Client: The target is glutathione S-transferase U9 from Arabidopsis thaliana.

Its sequence is: MDEEVENKVILHGSFASPYSKRIELALRLKSIPYQFVQEDLQNKSQTLLRYNPVHKKIPVLVHNGKPISESLFIIEYIDETWSNGPHILPEDPYRRSKVRFWANYIQLHLYDLVIKVVKSEGEEQKKALTEVKEKLSVIEKEGLKEIFSDTDGEPTVTNETMSLVDIVMCTLLSPYKAHEEVLGLKIIDPEIVPGVYGWINAINETSVVKDLSPPYEQILEILRAFRQMSLSPVLETYQS

The starting minibinder is: MTKREQVFALMSRLLEEAPSMTRAERRRILRRIQELAEEVGAPHLGAFVDLFADETRGVVEAN

The predicted pose of the binder on its target:
């Protein structure tokens, strides 16, 4: 097994993609050396097209020539393949089921809503923000105790304890302060969701997240570009 | 217009005109965006536009 785990790990991705960042977090949490290939999505590499012919999308992890697609499946592959060191999914089946449940909850219920808050304005944005706050309140009231059961729901996050749900939360809401600055809105209110607030700030204080975070000004520029492009007259017509 | 402003203008043009562009024309404009973004020290903008354009291509054509 160890001699078959050749250490040629290549990540085909984009440094602007949160889904590629999930994989980088997982690899770094496991101390796995990897080569990052920034894809030009308008001229996708022959390797990318061979390795993911179904969706033709990033990220794709290539381990010793074998491709794995879909960020959450890639993370599970990493955790199972490199089983020494920190576990991204808990070994206990019950705890693992809860980490999967809340990671899936965030993925299914929060990602598109947060994106909609950033890319819209007016009543559409207000409605999306209300829904984001409702989902964060569900996590506050029901999720944190299951995610952080050892500490009765108090979020504690280190490089050694970061799990799948921390990674998914990170790639969505780690930049929440930049979202709030660009929008002039409060998304994560510590008076309403103090546990969620503590959770995302604990994530942001880990060295692995700090090391992967771009400069704050770059985050602001990406968010401003995203809004400008999303609010264009052509896209606004299609969205409304 | 500054080069940074040109980057944002080309981003808007790419998406506004995407339904009427060929694949080759979209690639050419994206490359220009990437070149200008590099010149102003903002390669993250070029990578982001590439990702955004890839994700929205089907939506624009569906209407």

Consultant: Every structure and outcome here reflects a computed view of the interface, not a laboratory measurement.

Client: What does R4H+R27N+F48I do to the binder?

Consultant: It makes a poorer predicted binder, with no reliable pose. Originally, binder R4 forms a salt bridge with target E221, R27 grazes target Q42 and N43, and F48 rests against target I222, A225 and F226. Losing the charge or the ring could be responsible.

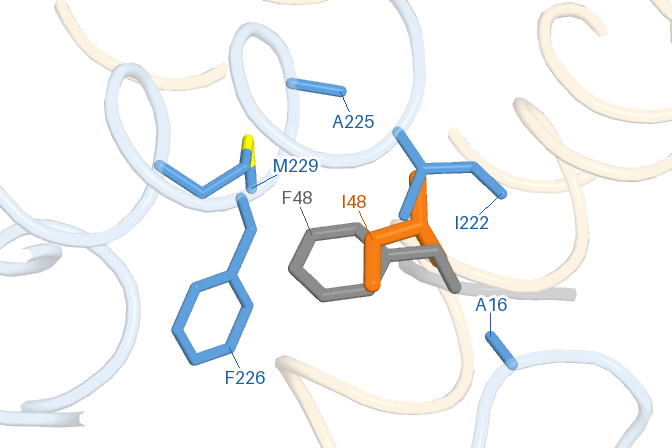
F48I, old side chain gray and new orange, with target A16, I222, A225, F226 and M229 in blue. Dashes in these pictures mark polar contacts in a single prediction; the text counts only contacts that most of the models share.

Client: And M11I+I29V+A42S?

Consultant: The modelled interface is about as good as before. Binder residue 11 trades target A225 for M229, residue 29 has no stable partner, and S42 gains a hydrogen bond to target E221. Binder H44 loses its own bond to that glutamate, so the changes may cancel.

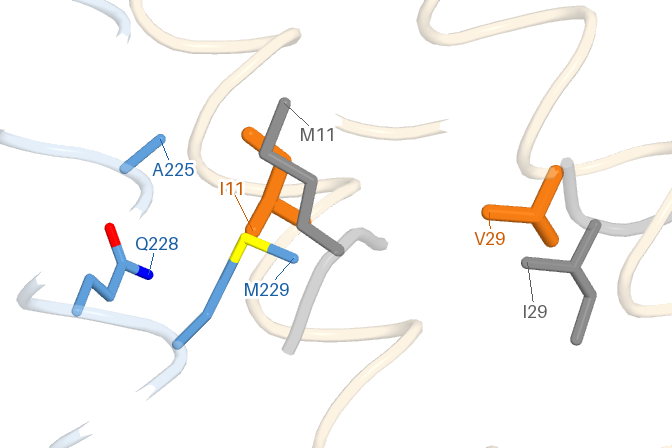
M11I+I29V, with target A225, Q228 and M229.

Client: What about F8R+L51V+D54Y?

Consultant: It underperforms badly in silico and cannot be placed with confidence. In the baseline, F8 touches target A225, L51 meets target A16, S17 and L41, and D54 pairs with target K44. Disturbing hydrophobic contacts and a salt bridge together may be too much.

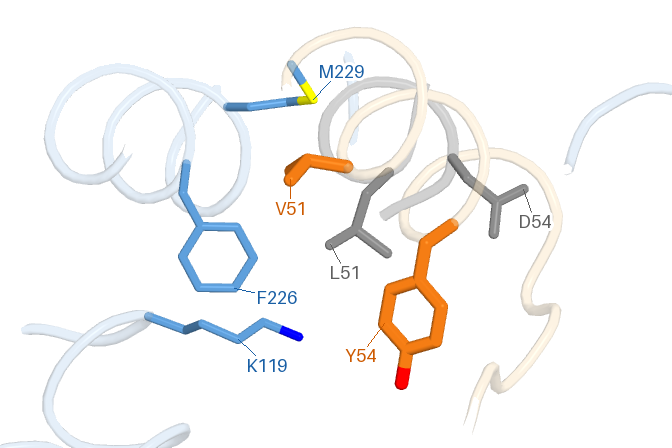
L51V+D54Y, the old binder overlaid on the new pose, with target K119, F226 and M229.

Client: How does H44L+D50F+D54N fare?

Consultant: It is predicted to bind far more weakly, and its pose is uncertain. The replacements remove the groups that hydrogen-bond to target E221, L41 and Q42, plus the charge facing target K44. Their separate costs are unknown.

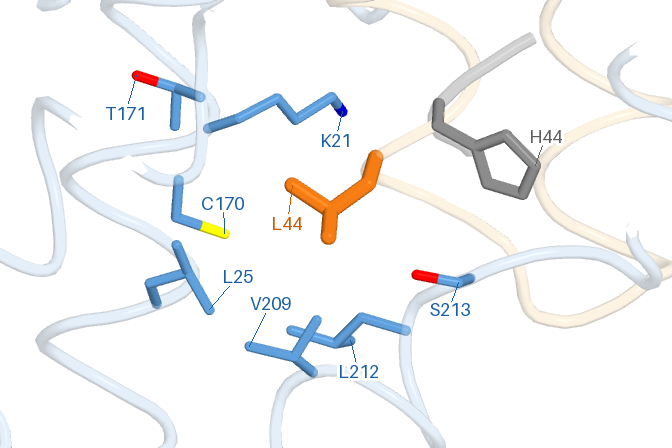
H44L, the old binder overlaid on the new pose, with target residues including K21, L25 and L212.

Client: And F8K+R27E+F48V?

Consultant: This design is inferior by the score and lacks a dependable pose. Both binder phenylalanines lie against the target helix around A225, so I suspect their lost hydrophobic surface, though the charge reversal could contribute.

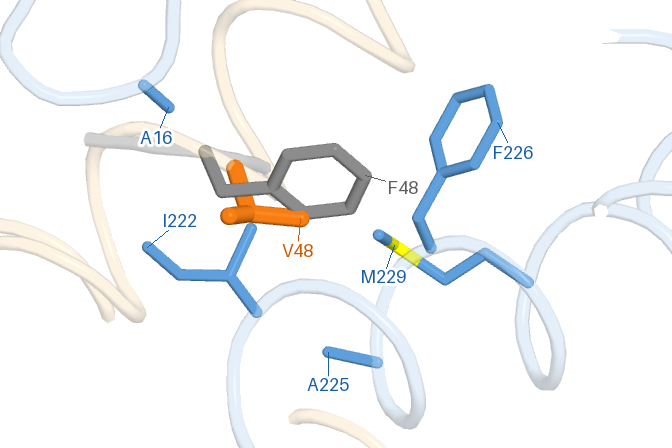
F48V, with target A16, I222, A225, F226 and M229.

Client: What does I29T do alone?

Consultant: Predicted binding is essentially unchanged. Neither side chain keeps a target contact, and a few contacts elsewhere come and go. The starting design remains the baseline.

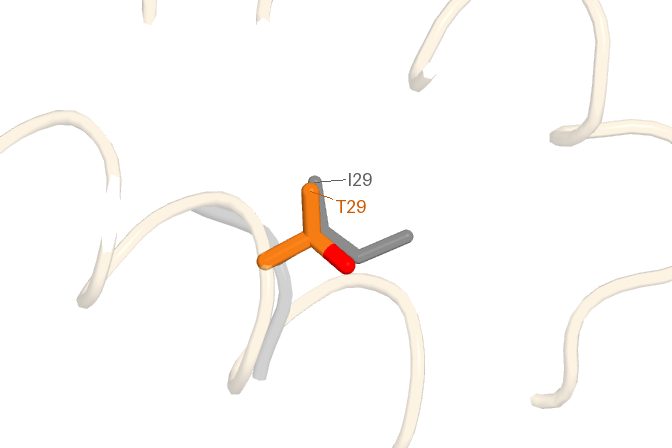
I29T, with no target residue near enough to draw.

Client: What about A47G+D50R+D54E?

Consultant: The modelled interface improves greatly, making this the baseline. On the binder's third helix, D50 sits near target D40, acid against acid, whereas R50 forms a salt bridge with it. G47 only skims target F15 and A16, where alanine presses on F15. E54 gives up the salt bridge to target K44 and hydrogen-bonds to the backbone of target L41, though it approaches D40. The pose shifts, perhaps helped by the missing methyl group, but no single replacement can take credit here.

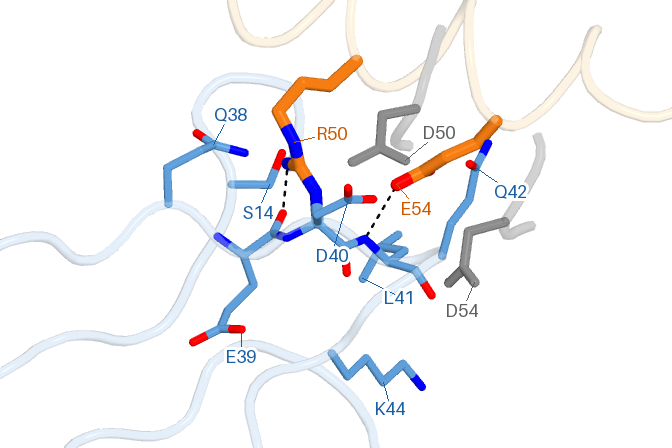
D50R+D54E, with target residues including Q38, D40, L41, Q42 and K44.

Client: And R57E on that baseline?

Consultant: It is a much poorer predicted binder, without a trustworthy pose. Binder R57 leans on target Q42. That target loop also carries E39 and D40, so it plausibly repels an added acid.

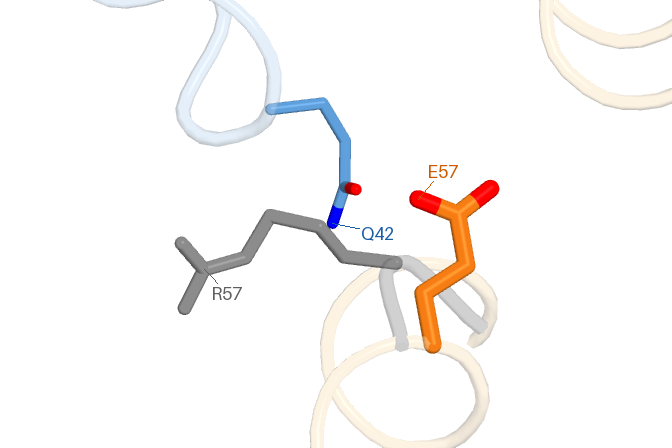
R57E, the old binder overlaid on the new pose, with target Q42.

Client: How about R50S+A53V+T56V?

Consultant: It outperforms the baseline in silico and takes its place. S50 surrenders the salt bridge to target D40 and merely brushes that loop. Like their predecessors, V53 grazes target Q42 and V56 meets target L235. Valine may suit that leucine better than polar threonine does. Binder E54 also loses its close approach to target D40, possibly easing repulsion, along with its backbone hydrogen bond.

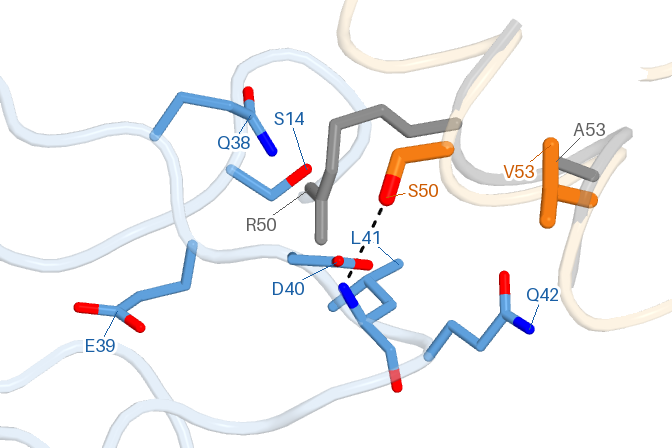
R50S+A53V, with target S14 and Q38 through Q42.

Client: What does F48V do by itself?

Consultant: The modelled interface deteriorates sharply, leaving no reliable pose. Binder F48 spans target I222, A225 and F226, and valine is probably too short to cover that hydrophobic patch.

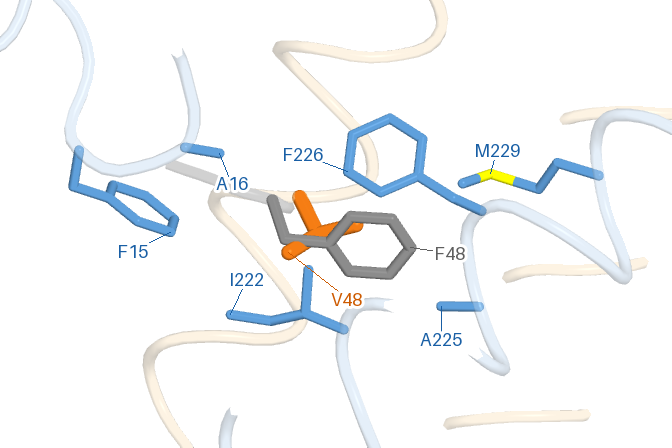
F48V, with target F15, A16, I222, A225, F226 and M229.

Client: And S50Q?

Consultant: It is level by the score, so serine stays. Glutamine reaches target D40, and binder E54 gains a hydrogen bond to target Q42, but these additions bring no evident benefit.

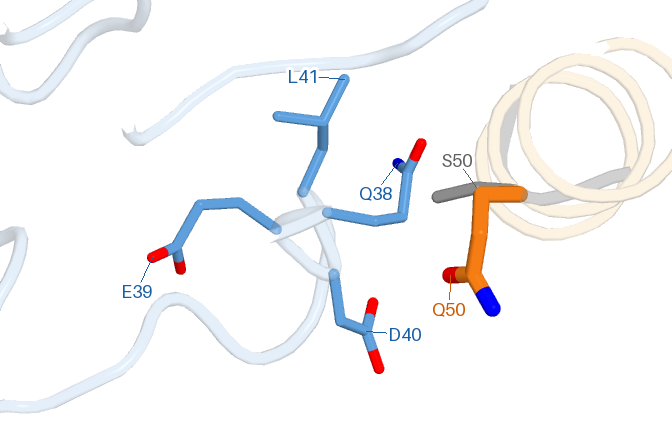
S50Q, with target Q38, E39, D40 and L41.

Client: What about H44M?

Consultant: It performs about equally in silico and is not kept. Histidine touches target F15 and P214, while methionine touches P214 and I222, apparently an even exchange.

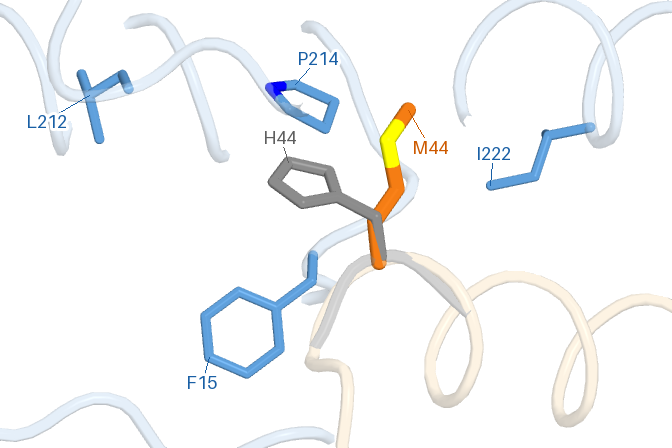
H44M, with target F15, L212, P214 and I222.

Client: And G58P?

Consultant: It is predicted to bind slightly more tightly and becomes the baseline. Glycine has no lasting target contact, and proline just grazes target Y238. The contacts explain little, though proline might usefully restrict the backbone.

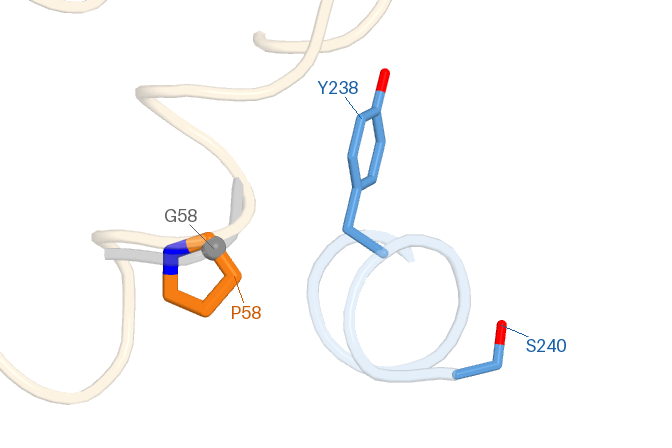
G58P, with target Y238 and S240.

Client: How does G47A+S50H+E54D do?

Consultant: It is far inferior by the score, with no convincing placement. Binder G47 and S50 lightly touch the target loops around F15 and D40, while E54 lies against target L41 and Q42. Added bulk or shortened reach could each disturb that fit.

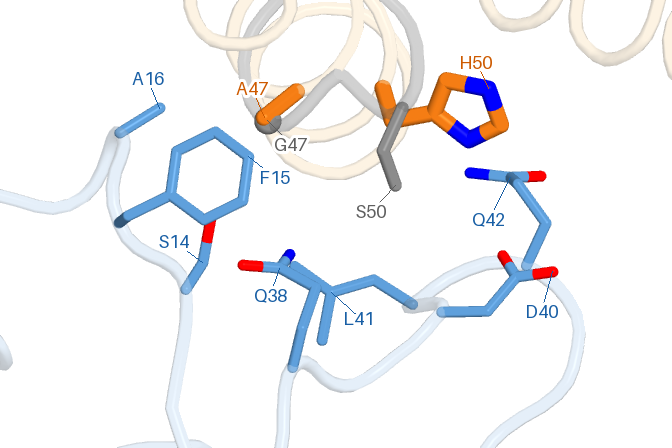
G47A+S50H, with target residues including F15, A16, Q38 and D40.

Client: What about R4H+L51H+V59M?

Consultant: Predicted binding is much weaker. Binder H4 retains a hydrogen bond to target E221 but loses the salt bridge. L51, which now nestles against target F226 and M229, becomes a more polar histidine that hardly engages them. M59 keeps valine's contacts with target V234, L235 and Y238, so the other two replacements are likelier causes.

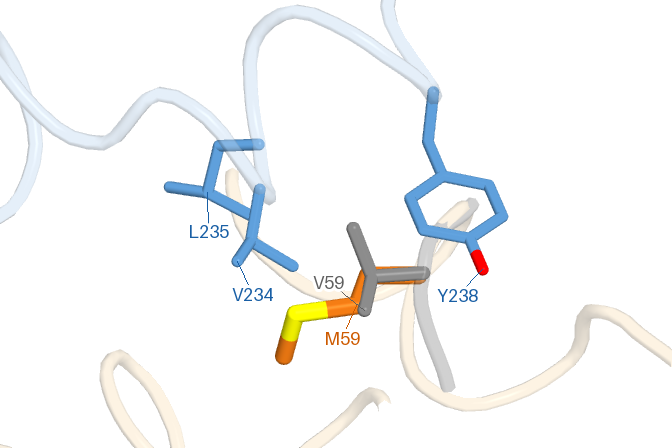
V59M, with target V234, L235 and Y238.

Client: And E16Y+H44D+E54Q?

Consultant: This design underperforms in silico. Binder Y16 exchanges a hydrogen bond to target Q228 for packing against Q228 and P233. D44 loses target F15, and Q54 loses target Q42. Any of these losses could matter.

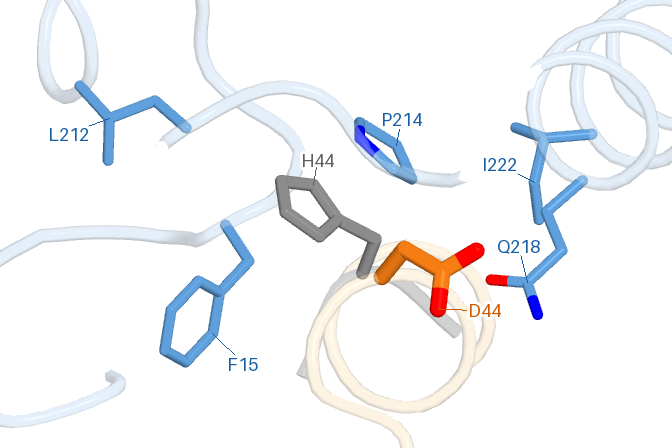
H44D, with target F15, L212, P214, Q218 and I222.

Client: What does H44Y+G47A+L51Y give?

Consultant: A poorer predicted binder. Y44 keeps target F15 and P214 and adds A16, Q218, I219 and I222. Binder A47 presses on target F15 and A16, and Y51 retains target F226 and M229. The broader contact does not explain the decline, although the bulk may strain the fit.

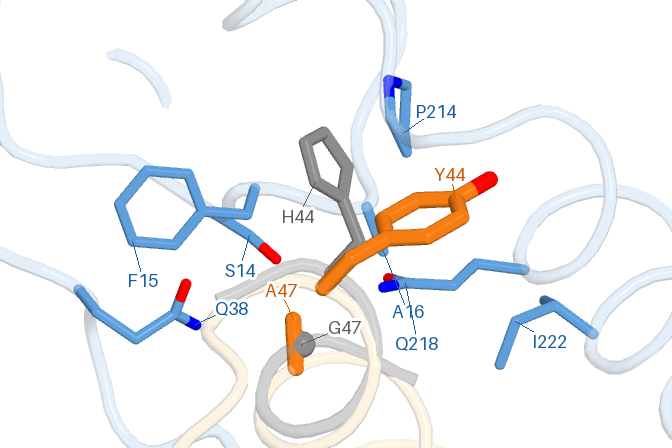
H44Y+G47A, with target residues including F15, A16, P214, Q218 and I222.

Client: And G47A alone?

Consultant: The modelled interface deteriorates severely, and the pose becomes uncertain. Binder G47 skims target S14, F15, A16 and Q38, where a methyl group may crowd this baseline's fit. Alanine is accommodated in the starting design and alongside the two tyrosines, so its cost seems to depend on its surroundings.

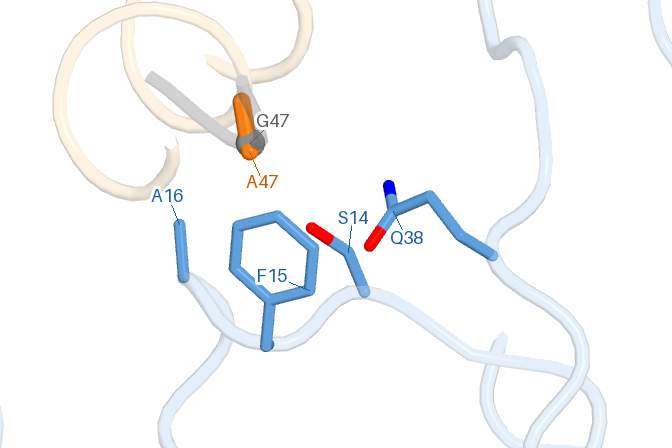
G47A, with target S14, F15, A16 and Q38.

Client: What about E54D alone?

Consultant: It is predicted to bind far more weakly, with no dependable pose. Aspartate keeps the charge but is one methylene shorter, suggesting that this baseline needs glutamate's reach toward target L41 and Q42.

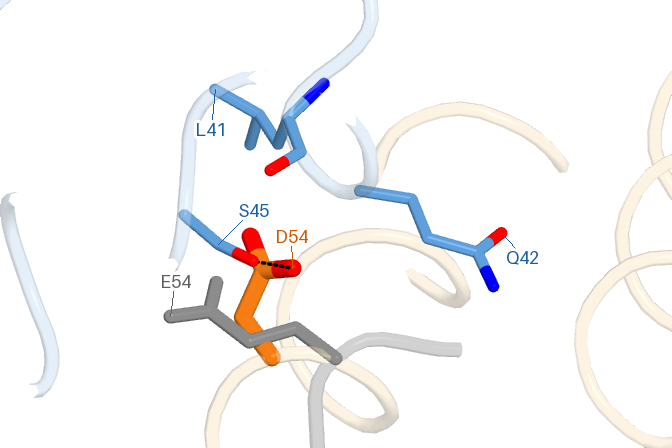
E54D, with target L41, Q42 and S45.

Client: Which design is best overall?

Consultant: The one carrying A47G+D50S+A53V+D54E+T56V+G58P, a far better predicted binder than the start, with a confidently modelled interface.

Its sequence is: MTKREQVFALMSRLLEEAPSMTRAERRRILRRIQELAEEVGAPHLGGFVSLFVEEVRPVVEAN

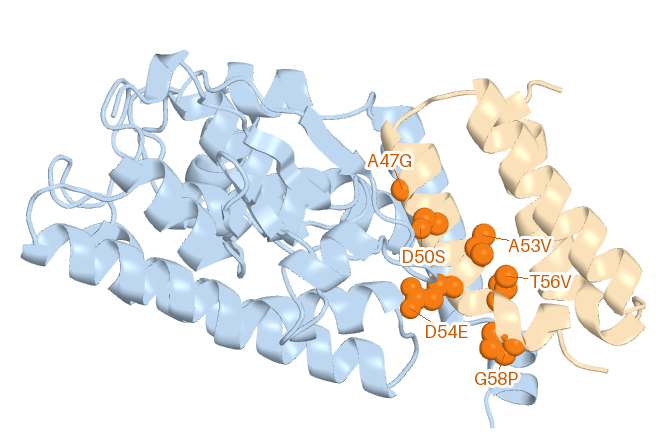
The final complex, target pale blue and binder pale orange, with side chains that differ from the start as orange spheres.

Client: What does this target want from a binder?

Consultant: The predictions favor hydrophobic cover for target I222, A225, F226 and M229, supplied by binder F8, L15, F48, L51 and F52. The evidence is clearest for the large ring of F48. Binder V56 and V59 extend that cover toward target L235, while R4 pairs with target E221 and E16 hydrogen-bonds to target Q228, although none of these four is changed alone.

Against the target's loops, the predictions favor tiny glycine at binder position 47, the longer acid glutamate at 54, and arginine at 57. Position 50 accepts neutral serine or glutamine, 44 accepts histidine or methionine, and proline at 58 helps slightly. In this pose, they argue against shrinking 48, enlarging 47, shortening 54 or making 57 acidic, and against assuming that more contact means a better design.